# An antibody Fv against bacterial ribosomal protein uL13

The starting design is an antibody Fv that sits across the strands and C-terminal loop of bacterial large ribosomal subunit protein uL13. Every structure and binding effect described here is computed, not measured.

Target: MVKTAGILRVWHLLDCKEQTLGRLSTQIATLLIGKGKVDYTPHMDMGDFVVIINAKDIALTGNKLLDKQYSRHSGHPGGFRQESAGRLMERDPRKVIENAVRGMLPKNKLQDPRMSRLKVYQGKDHPHGEI

Starting design: VH: EVKLVESGGDLVKPGGSLKLSCAASGFDFDGFALSWVRQTPDKRLEWVATIRAFGTGTYYPDSVKGRFTISRDNAKNTLYLQMSSLKSEDTAMYYCARFVMIGDREEHYWGQGTTVTVSS VL: DIELTQSPSSLTVTAGEKVTMSCKSSQSIPPNEFGKINLTWYQQKPGQPPKLLIYWVSNRHSGVPDRFTGSGSGRDFTLTISSVQAEDLAVYYCQNRRDGRTTFGAGTKLELK

Co-folded model of the target and the binder:
């Protein structure tokens, strides 16, 4: 039996170059959930850390992905915004990846802890060392 | 239990080609970076290639770049090293290795190695 | 790229002696966000693959005896064996991994008189 305090988490590094958003996001979600682990238990947060580099280079394929609308709210009156994935990609490619991965995770109390282990970087540089 | 088992080492002549395999088990293969490291007859260790999780990046030192290709077949849990234009200095024991950061520590796994001899 | 220079190339000592070996990096090896420096020591006995001894300069791998101690920072790193035992006869390598690339020192061979 794996206890929460005894869960060991691996650090993974994935590179966005020559990768498509849909495929990479599925791979990221699998690692964040921990489904590949032998002792995987759905109600426990057993997933790993995932570091993504070169987010600016991720490919969006198909018109559905380019046209997908994202909403955000700043918490102020008039702060609601909606923009396409294509426009968000121009502004902040890290958010595109984060949004895609969040949408692939089960919507339960484990979603936020899983997302907190996703670290996305626009270029090659990151502070996590060799992983 | 993590296992890495290399195969495909052989005697080849200079200019020849050879493909090495590393059969992996005991871990979620797709999600881990894997490396080839060789040990020459003088006992020096020399890194020759790394491939990232899911195949999202490959790295080589200048000594083998353009001649060696690392690849993985995630369906077969197998890592490969395709070697071409082999030289006598490529003679070595070739190891498959996994270097990973887990929790607050590192775990390193090595196979037993497979021997490549390049001689005329 | 980083070069690692180990010295001496070999050591011959009497059982029970304290030994120290050096690994010098051509560049300073910076810590990551957790303060860890990627400098590793391996022990290799004949006919075996390298065995992880110490990672992050000073952290002993599981099962490694207390007589093995790693230290250093910047460019200068040291492996110390406080009282050499017969089973410690091996070649010792330092390693650095950085930006997907891996470097090894040439090794220090430890022999008993």
């Amino acid at each position: 039996m794996v206890k929460t305090a005894g869960i060991l988490r691996v650090w993974h590094l994935l590179d966005c170059k020559e990768q498509t958003l849909g495929r990479l996001s599925t791979q990221i979600a699998t690692l964040l959930i921990g489904k590949g682990k032998v002792d995987y238990t759905p109600h426990m947060d057993m997933g790993d850390f995932v570091v993504i580099i070169n987010a600016k280079d991720i490919a969006l394929t198909g018109n559905k992905l380019l046209d997908k609308q994202y909403s955000r709210h700043s918490g102020h009156p008039g702060g609601f915004r909606q923009e396409s994935a294509g426009r968000l990609m121009e502004r902040d490619p890290r958010k595109v990846i984060e949004n895609a991965v969040r949408g692939m995770l089960p919507k339960n109390k484990l979603q936020d802890p899983r997302m907190s282990r996703l670290k996305v970087y626009q270029g090659k540089d990151h502070p996590h060392g060799e992983i | 239990e993590v296992k890495l088992v290399e195969s495909g080492g052989d005697l080849v002549k200079p200019g020849g080609s050879l493909k090495l395999s590393c059969a992996a088990s005991g871990f979620d293969f797709d999600g881990f970076a894997l490396s080839w490291v060789r040990q020459t007859p003088d006992k020096r260790l020399e890194w020759v290639a790394t491939i990232r999780a899911f195949g999202t990046g490959t790295y080589y030192p200048d000594s083998v770049k353009g001649r060696f290709t690392i690849s993985r077949d995630n369906a077969k849990n197998t890592l490969y090293l395709q070697m071409s234009s082999l030289k006598s200095e490529d003679t070595a024991m070739y190891y498959c290795a996994r270097f990973v950061m887990i929790g607050d520590r590192e775990e390193h796994y090595w196979g037993q190695g497979t021997t490549v001899t390049v001689s005329s | 790229d980083i070069e690692l220079t180990q010295s001496p190339s070999s050591l011959t000592v009497t059982a029970g002696e304290k030994v120290t070996m050096s690994c010098k990096s051509s560049q300073s090896i910076p810590p990551n966000e957790f303060g860890k420096i990627n400098l590793t020591w391996y022990q290799q006995k004949p006919g075996q693959p390298p065995k992880l001894l110490i990672y992050w300069v000073s952290n002993r791998h599981s099962g490694v005896p207390d007589r093995f101690t790693g230290s250093g920072s910047g460019r200068d790193f040291t492996l110390t064996i406080s009282s050499v035992q017969a089973e410690d006869l091996a070649v010792y390598y330092c390693q650095n991994r950085r930006d997907g690339r891996t470097t090894f020192g040439a090794g220090t061979k430890l022999e008993l008189k």

Numbering is sequential along each chain. H: and L: mark the binder's heavy and light chains, and unprefixed residues belong to the target.

CDR-H3 pairs its backbone with Arg9 and Trp11. CDR-H1 lies against His12, CDR-H2 covers Leu13 and Leu14, and the light chain meets Trp11 and the loop from Pro127 to Glu130.

## H:G31Y + H:G103F + H:R105K + L:G100L

Q: What happens when three glycines become bulky and an arginine becomes lysine?

A: The mutant ranks far lower than the start. All three glycines originally make backbone hydrogen bonds to the target. Crowding is plausible, but the model cannot place the mutant reliably, and no single mutation can be blamed.

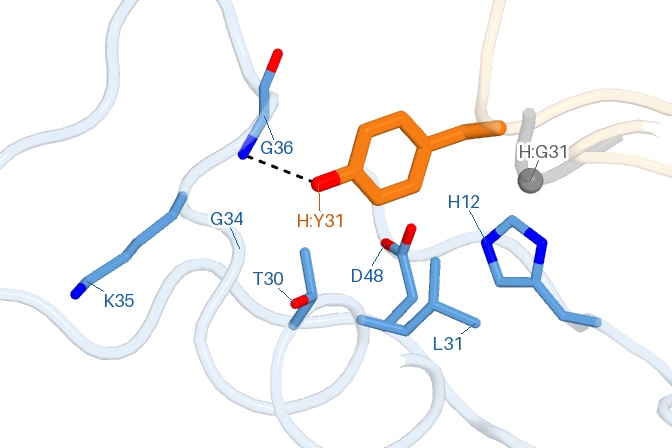
H:G31Y near His12 and Leu31, with the old side chain gray, the new one orange and target residues blue. The close-ups each come from a single predicted structure, whose polar contacts are dashed; the text goes by what most predictions agree on, which may be fewer bonds.

## L:N38R

Q: How does arginine fare near Glu130?

A: By the model, binding is far less likely. L:Asn38 only grazes Glu130, and with arginine no dependable pose emerges, despite the opposite charges.

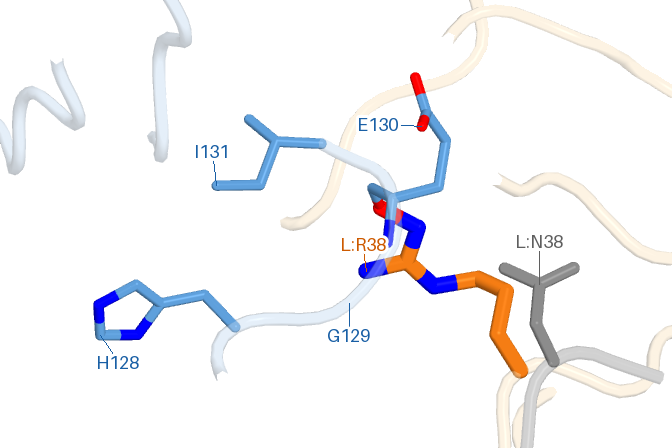
L:N38R beside Gly129 and Glu130.

## H:G31L

Q: What does leucine do in place of H:Gly31?

A: It ranks far lower. The backbone bond to His12 survives and the leucine reaches target Leu31. Elsewhere, H:Arg52 gains bonds to Glu130 and Ile131, while L:Glu33 loses its packing against Pro127. These contacts do not explain so large a drop.

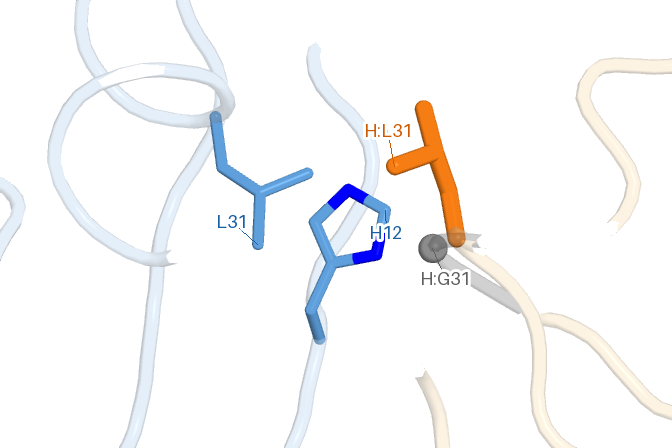
H:G31L with target His12 and Leu31.

## H:A53V

Q: What if H:Ala53 grows to valine?

A: The design ranks lower. Valine turns a glancing contact with Leu14 into packing, but H:Thr56 loses its hydrogen bond to the Asp15 backbone. The added bulk may nudge CDR-H2.

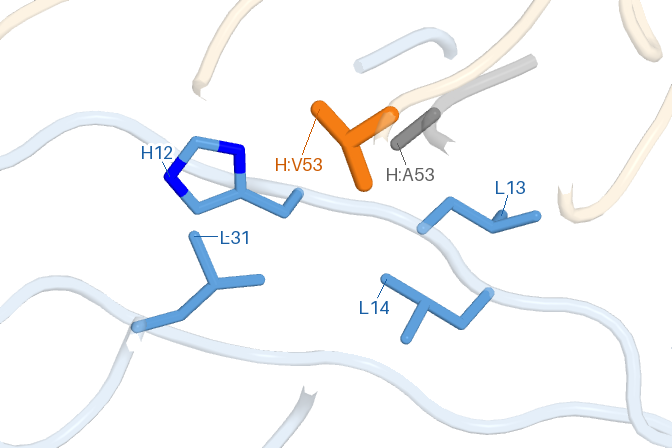
H:A53V beside Leu13 and Leu14.

## H:D28H + H:M101L + L:N38Y

Q: How do these three mutations combine?

A: Binding is less likely, by the model. H:His28 keeps the Gly36 contact, and L:Tyr38 engages Gly129 and Glu130. H:Leu101 still touches Trp11 but lacks methionine's backbone bond to it and its reach to Ile131, which may outweigh the gains.

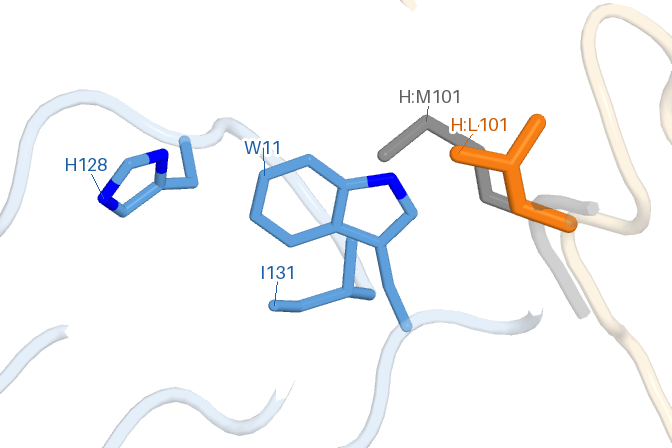
H:M101L with Trp11, His128 and Ile131.

## H:T56S + H:V100R + H:G103F + L:G100M

Q: What comes of one smaller side chain and three larger ones?

A: The mutant ranks far lower and has no trustworthy pose. H:Val100 originally rests against Val10, so arginine may bring charge to a nonpolar contact. H:G103F appears in a second poor mutant, though never alone.

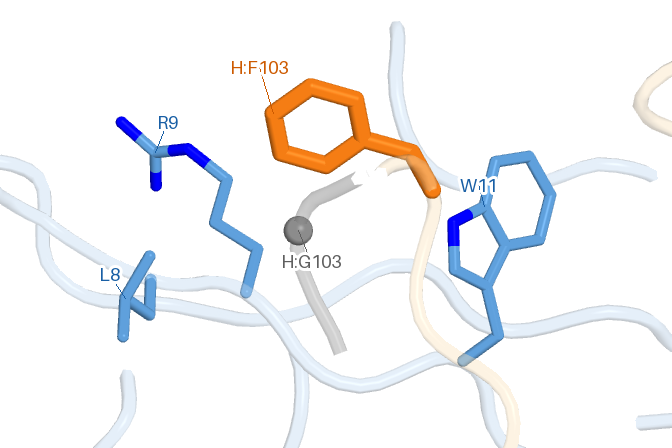
H:G103F overlaid near Leu8, Arg9 and Trp11.

## H:F32Y + H:R52L + H:G103E

Q: What follows from one mutation in each heavy-chain CDR?

A: This mutant ranks higher and becomes the best design so far. H:Leu52 touches Leu14 as well as Leu13, a nonpolar patch that plausibly suits leucine better than arginine. H:Glu103 keeps the backbone pairing with Arg9, adds a side-chain bond to that backbone, and lies against Arg9 and Phe49. H:Tyr32 keeps His12 but loses Val10, and the light chain's contacts with Glu130 rearrange. All three mutations carry forward, their separate effects unknown.

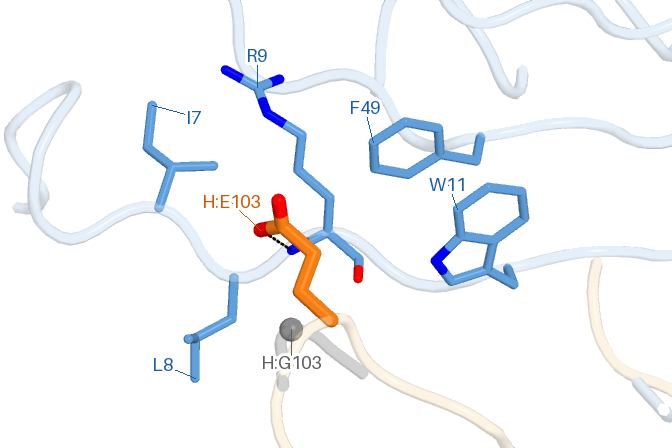
H:G103E with Arg9 and Phe49.

## H:G31D + H:V100D + L:F34D

Q: How does the interface take three aspartates?

A: The model finds binding far less likely and settles on no clear pose. H:Val100 and L:Phe34 previously cover Val10 and Trp11. Burying carboxylates against such nonpolar groups is probably costly.

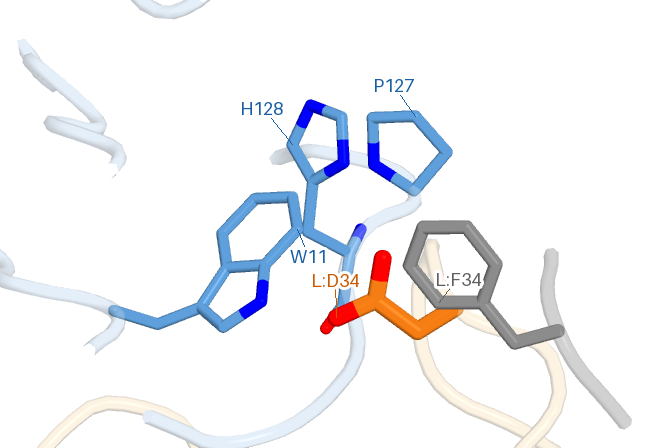
L:F34D overlaid near Trp11 and Pro127.

## H:M101K

Q: What does lysine do in place of H:Met101?

A: It ranks higher and joins the best design so far. Lysine preserves the backbone bond and packing with Trp11 and adds a hydrogen bond to the His128 backbone, while L:Asn32 loses its own. A long, unbranched chain with a polar tip seems to serve both target residues.

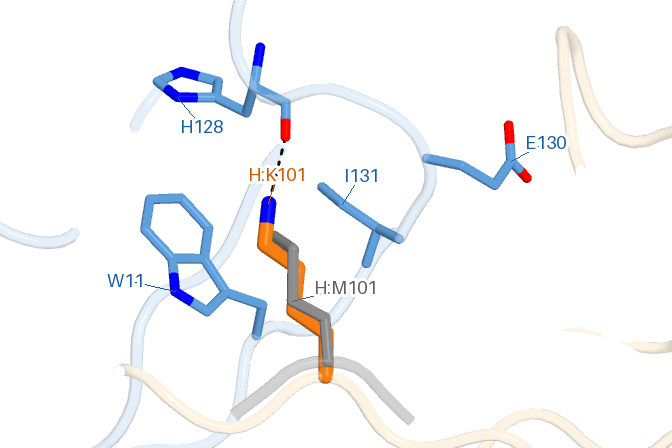
H:M101K with Trp11 and His128.

## H:L52K + H:T56K + H:Y59S + H:I102Y

Q: What if three CDR-H2 mutations accompany a tyrosine in CDR-H3?

A: The mutant ranks far lower and sits differently. CDR-H2 gives up packing against Leu13, Leu14 and Gln19 at the mutated positions, along with their hydrogen bonds to Asp15. H:Tyr102 meets Tyr121 and Pro127, whereas isoleucine meets Leu8. Losing the CDR-H2 anchors may explain the shift.

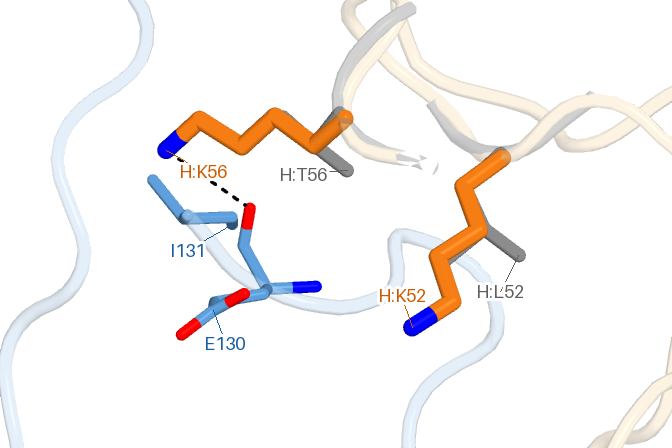
H:T56K and H:L52K in an overlay with Glu130 and Ile131.

## H:G31I + L:N32D + L:D99T

Q: How does isoleucine at H:31 fare with two light-chain mutations?

A: The ranking is about the same, so the mutant is not kept. H:Ile31 adds packing against His12 and Leu31, L:Asp32 leans on His128, and L:Thr99 retains the backbone bond to Glu130. Lost heavy-chain contacts with Gly36 and Val10 may offset the gains.

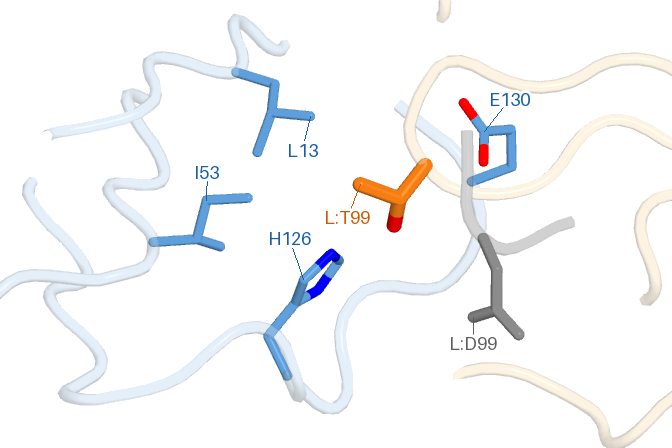
L:D99T near His126 and Glu130.

## H:L52V

Q: What happens when H:Leu52 shortens to valine?

A: The design is less likely to bind, by the model. Valine keeps Leu13 but loses Leu14. Although H:Ala53 picks up that contact, leucine's longer reach appears to matter.

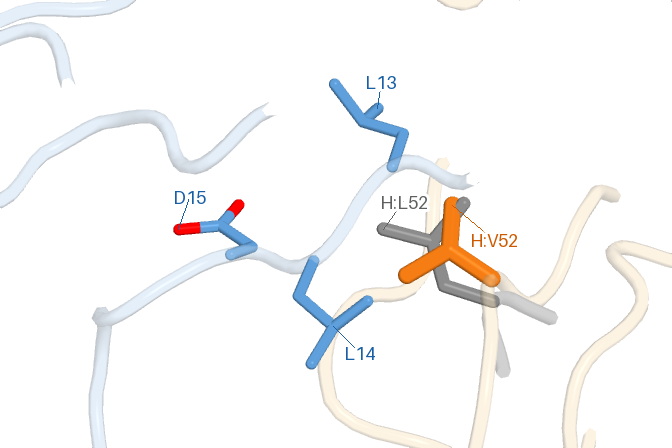
H:L52V beside Leu13 and Leu14.

## H:D28T + H:G31I + L:N38S + L:D99T

Q: What do H:G31I and L:D99T do with different partners?

A: The combination ranks higher, and all four mutations enter the best design so far. H:Thr28 adds a hydrogen bond to the Gly36 backbone, H:Ile31 again meets His12 and Leu31, and L:Ser38 settles against Glu130. L:Thr99 exchanges the Glu130 bond for one to His126 and backbone pairing with Ile131. Removing two aspartates and shortening an asparagine may allow a closer fit, but no mutation is isolated.

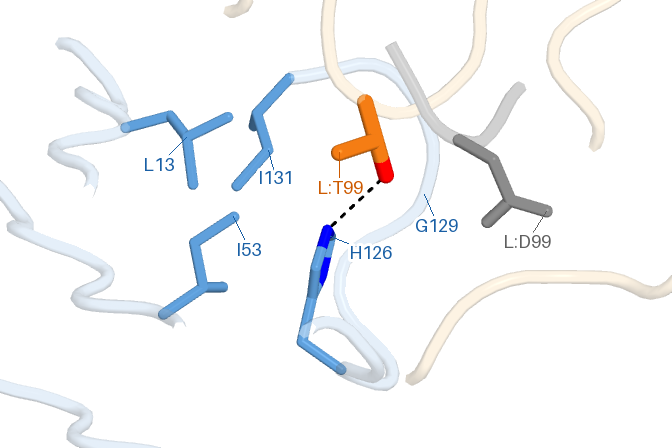
L:D99T in an overlay with His126 and Ile131.

## H:Y32L + H:F54N + H:R105G

Q: What is the effect of replacing two aromatic residues and an arginine?

A: The mutant ranks far lower. H:Leu32 loses tyrosine's contact with Val10, and H:Asn54 leaves Gln27 and Leu31 for Leu14 and the Asp15 backbone. H:Gly105 gives up only a faint touch on Leu8, while H:Tyr59 loses its Asp15 bond. The missing ring packing is a plausible cause.

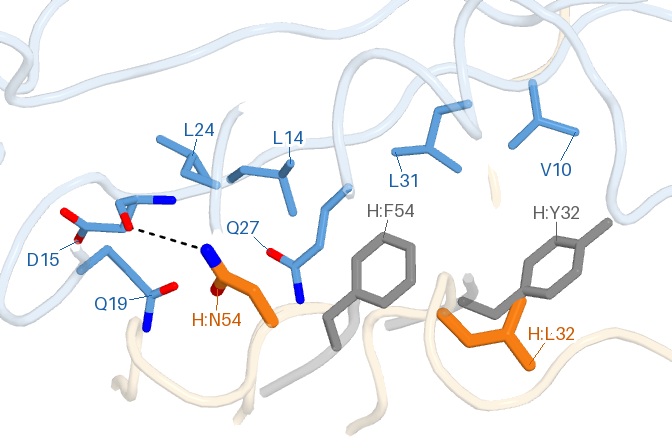
H:F54N and H:Y32L with Val10, Leu14, Gln27 and Leu31.

## H:T28G + L:S38P + L:R98M

Q: How do glycine, proline and methionine fare here?

A: The ranking hardly moves, and none is kept. H:Gly28 loses the Gly36 bond, L:Pro38 touches Glu130 as serine does, and L:98 stays peripheral. The Gly36 bond may therefore be dispensable.

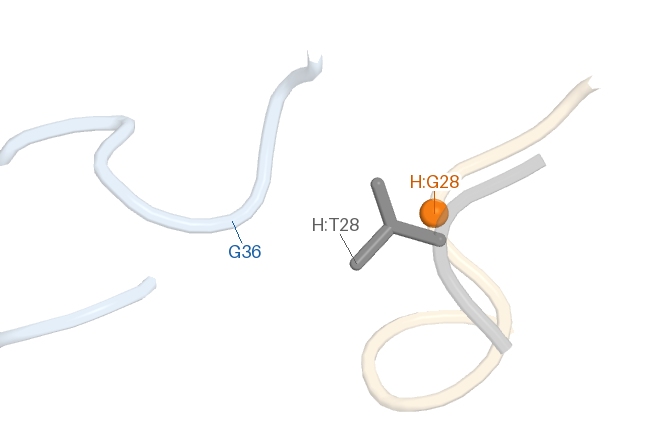
H:T28G beside Gly36.

## H:G57H + L:N32F + L:R98N

Q: What do two new rings and an asparagine bring?

A: By the model, binding becomes less likely. H:His57 gains packing against Asp15, and L:Asn98 has no lasting contact. L:Phe32 covers His128 and Gly129 but cannot make asparagine's hydrogen bond to Glu130, and neighboring L:Glu33 lets go of His128. These polar losses may be the cost.

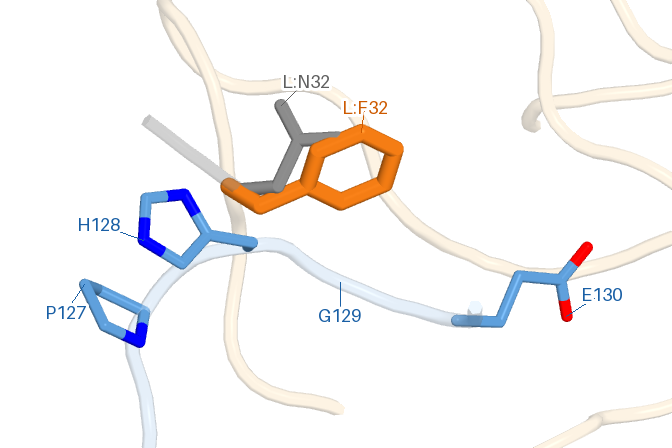
L:N32F with His128, Gly129 and Glu130.

## H:T56I

Q: What if H:Thr56 becomes isoleucine?

A: It ranks about level and is not adopted. Isoleucine keeps Leu14, Gln19 and Leu24, adding Gln27 and a backbone bond to Asp15. Why these additions bring no clear gain is not evident.

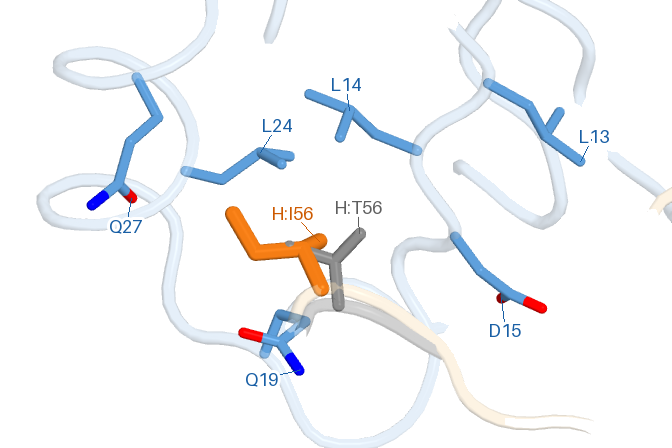
H:T56I with Leu14, Gln19, Leu24 and Gln27.

## What the predictions favor

The best design overall carries H:D28T + H:G31I + H:F32Y + H:R52L + H:M101K + H:G103E + L:N38S + L:D99T. It ranks far higher than the start, and its interface is confidently predicted.

Final design: VH: EVKLVESGGDLVKPGGSLKLSCAASGFTFDIYALSWVRQTPDKRLEWVATILAFGTGTYYPDSVKGRFTISRDNAKNTLYLQMSSLKSEDTAMYYCARFVKIEDREEHYWGQGTTVTVSS VL: DIELTQSPSSLTVTAGEKVTMSCKSSQSIPPNEFGKISLTWYQQKPGQPPKLLIYWVSNRHSGVPDRFTGSGSGRDFTLTISSVQAEDLAVYYCQNRRTGRTTFGAGTKLELK

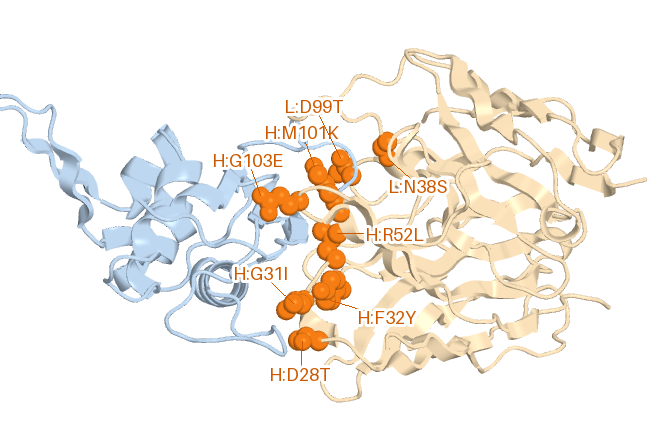
The final complex, with the target pale blue, the binder pale orange and mutated side chains as orange spheres.

The predictions favor a CDR-H3 whose backbone pairs with Arg9 and Trp11 through H:103 and H:101. Single mutations give the clearest preferences: lysine at H:101, spanning Trp11 and His128, leucine over valine at H:52, and alanine over valine at H:53.

Combined mutations suggest aromatic rings at H:32, H:54 and L:34, valine at H:100, glutamate at H:103, and compact polar residues at L:32 and L:99 facing the C-terminal loop. At H:31, isoleucine is accepted in combination, although leucine alone ranks far lower.

The predictions disfavor arginine at L:38 and, less certainly, charge at H:100 or L:34, phenylalanine at H:103 and bulk at L:100. Added contacts alone do not ensure a higher rank.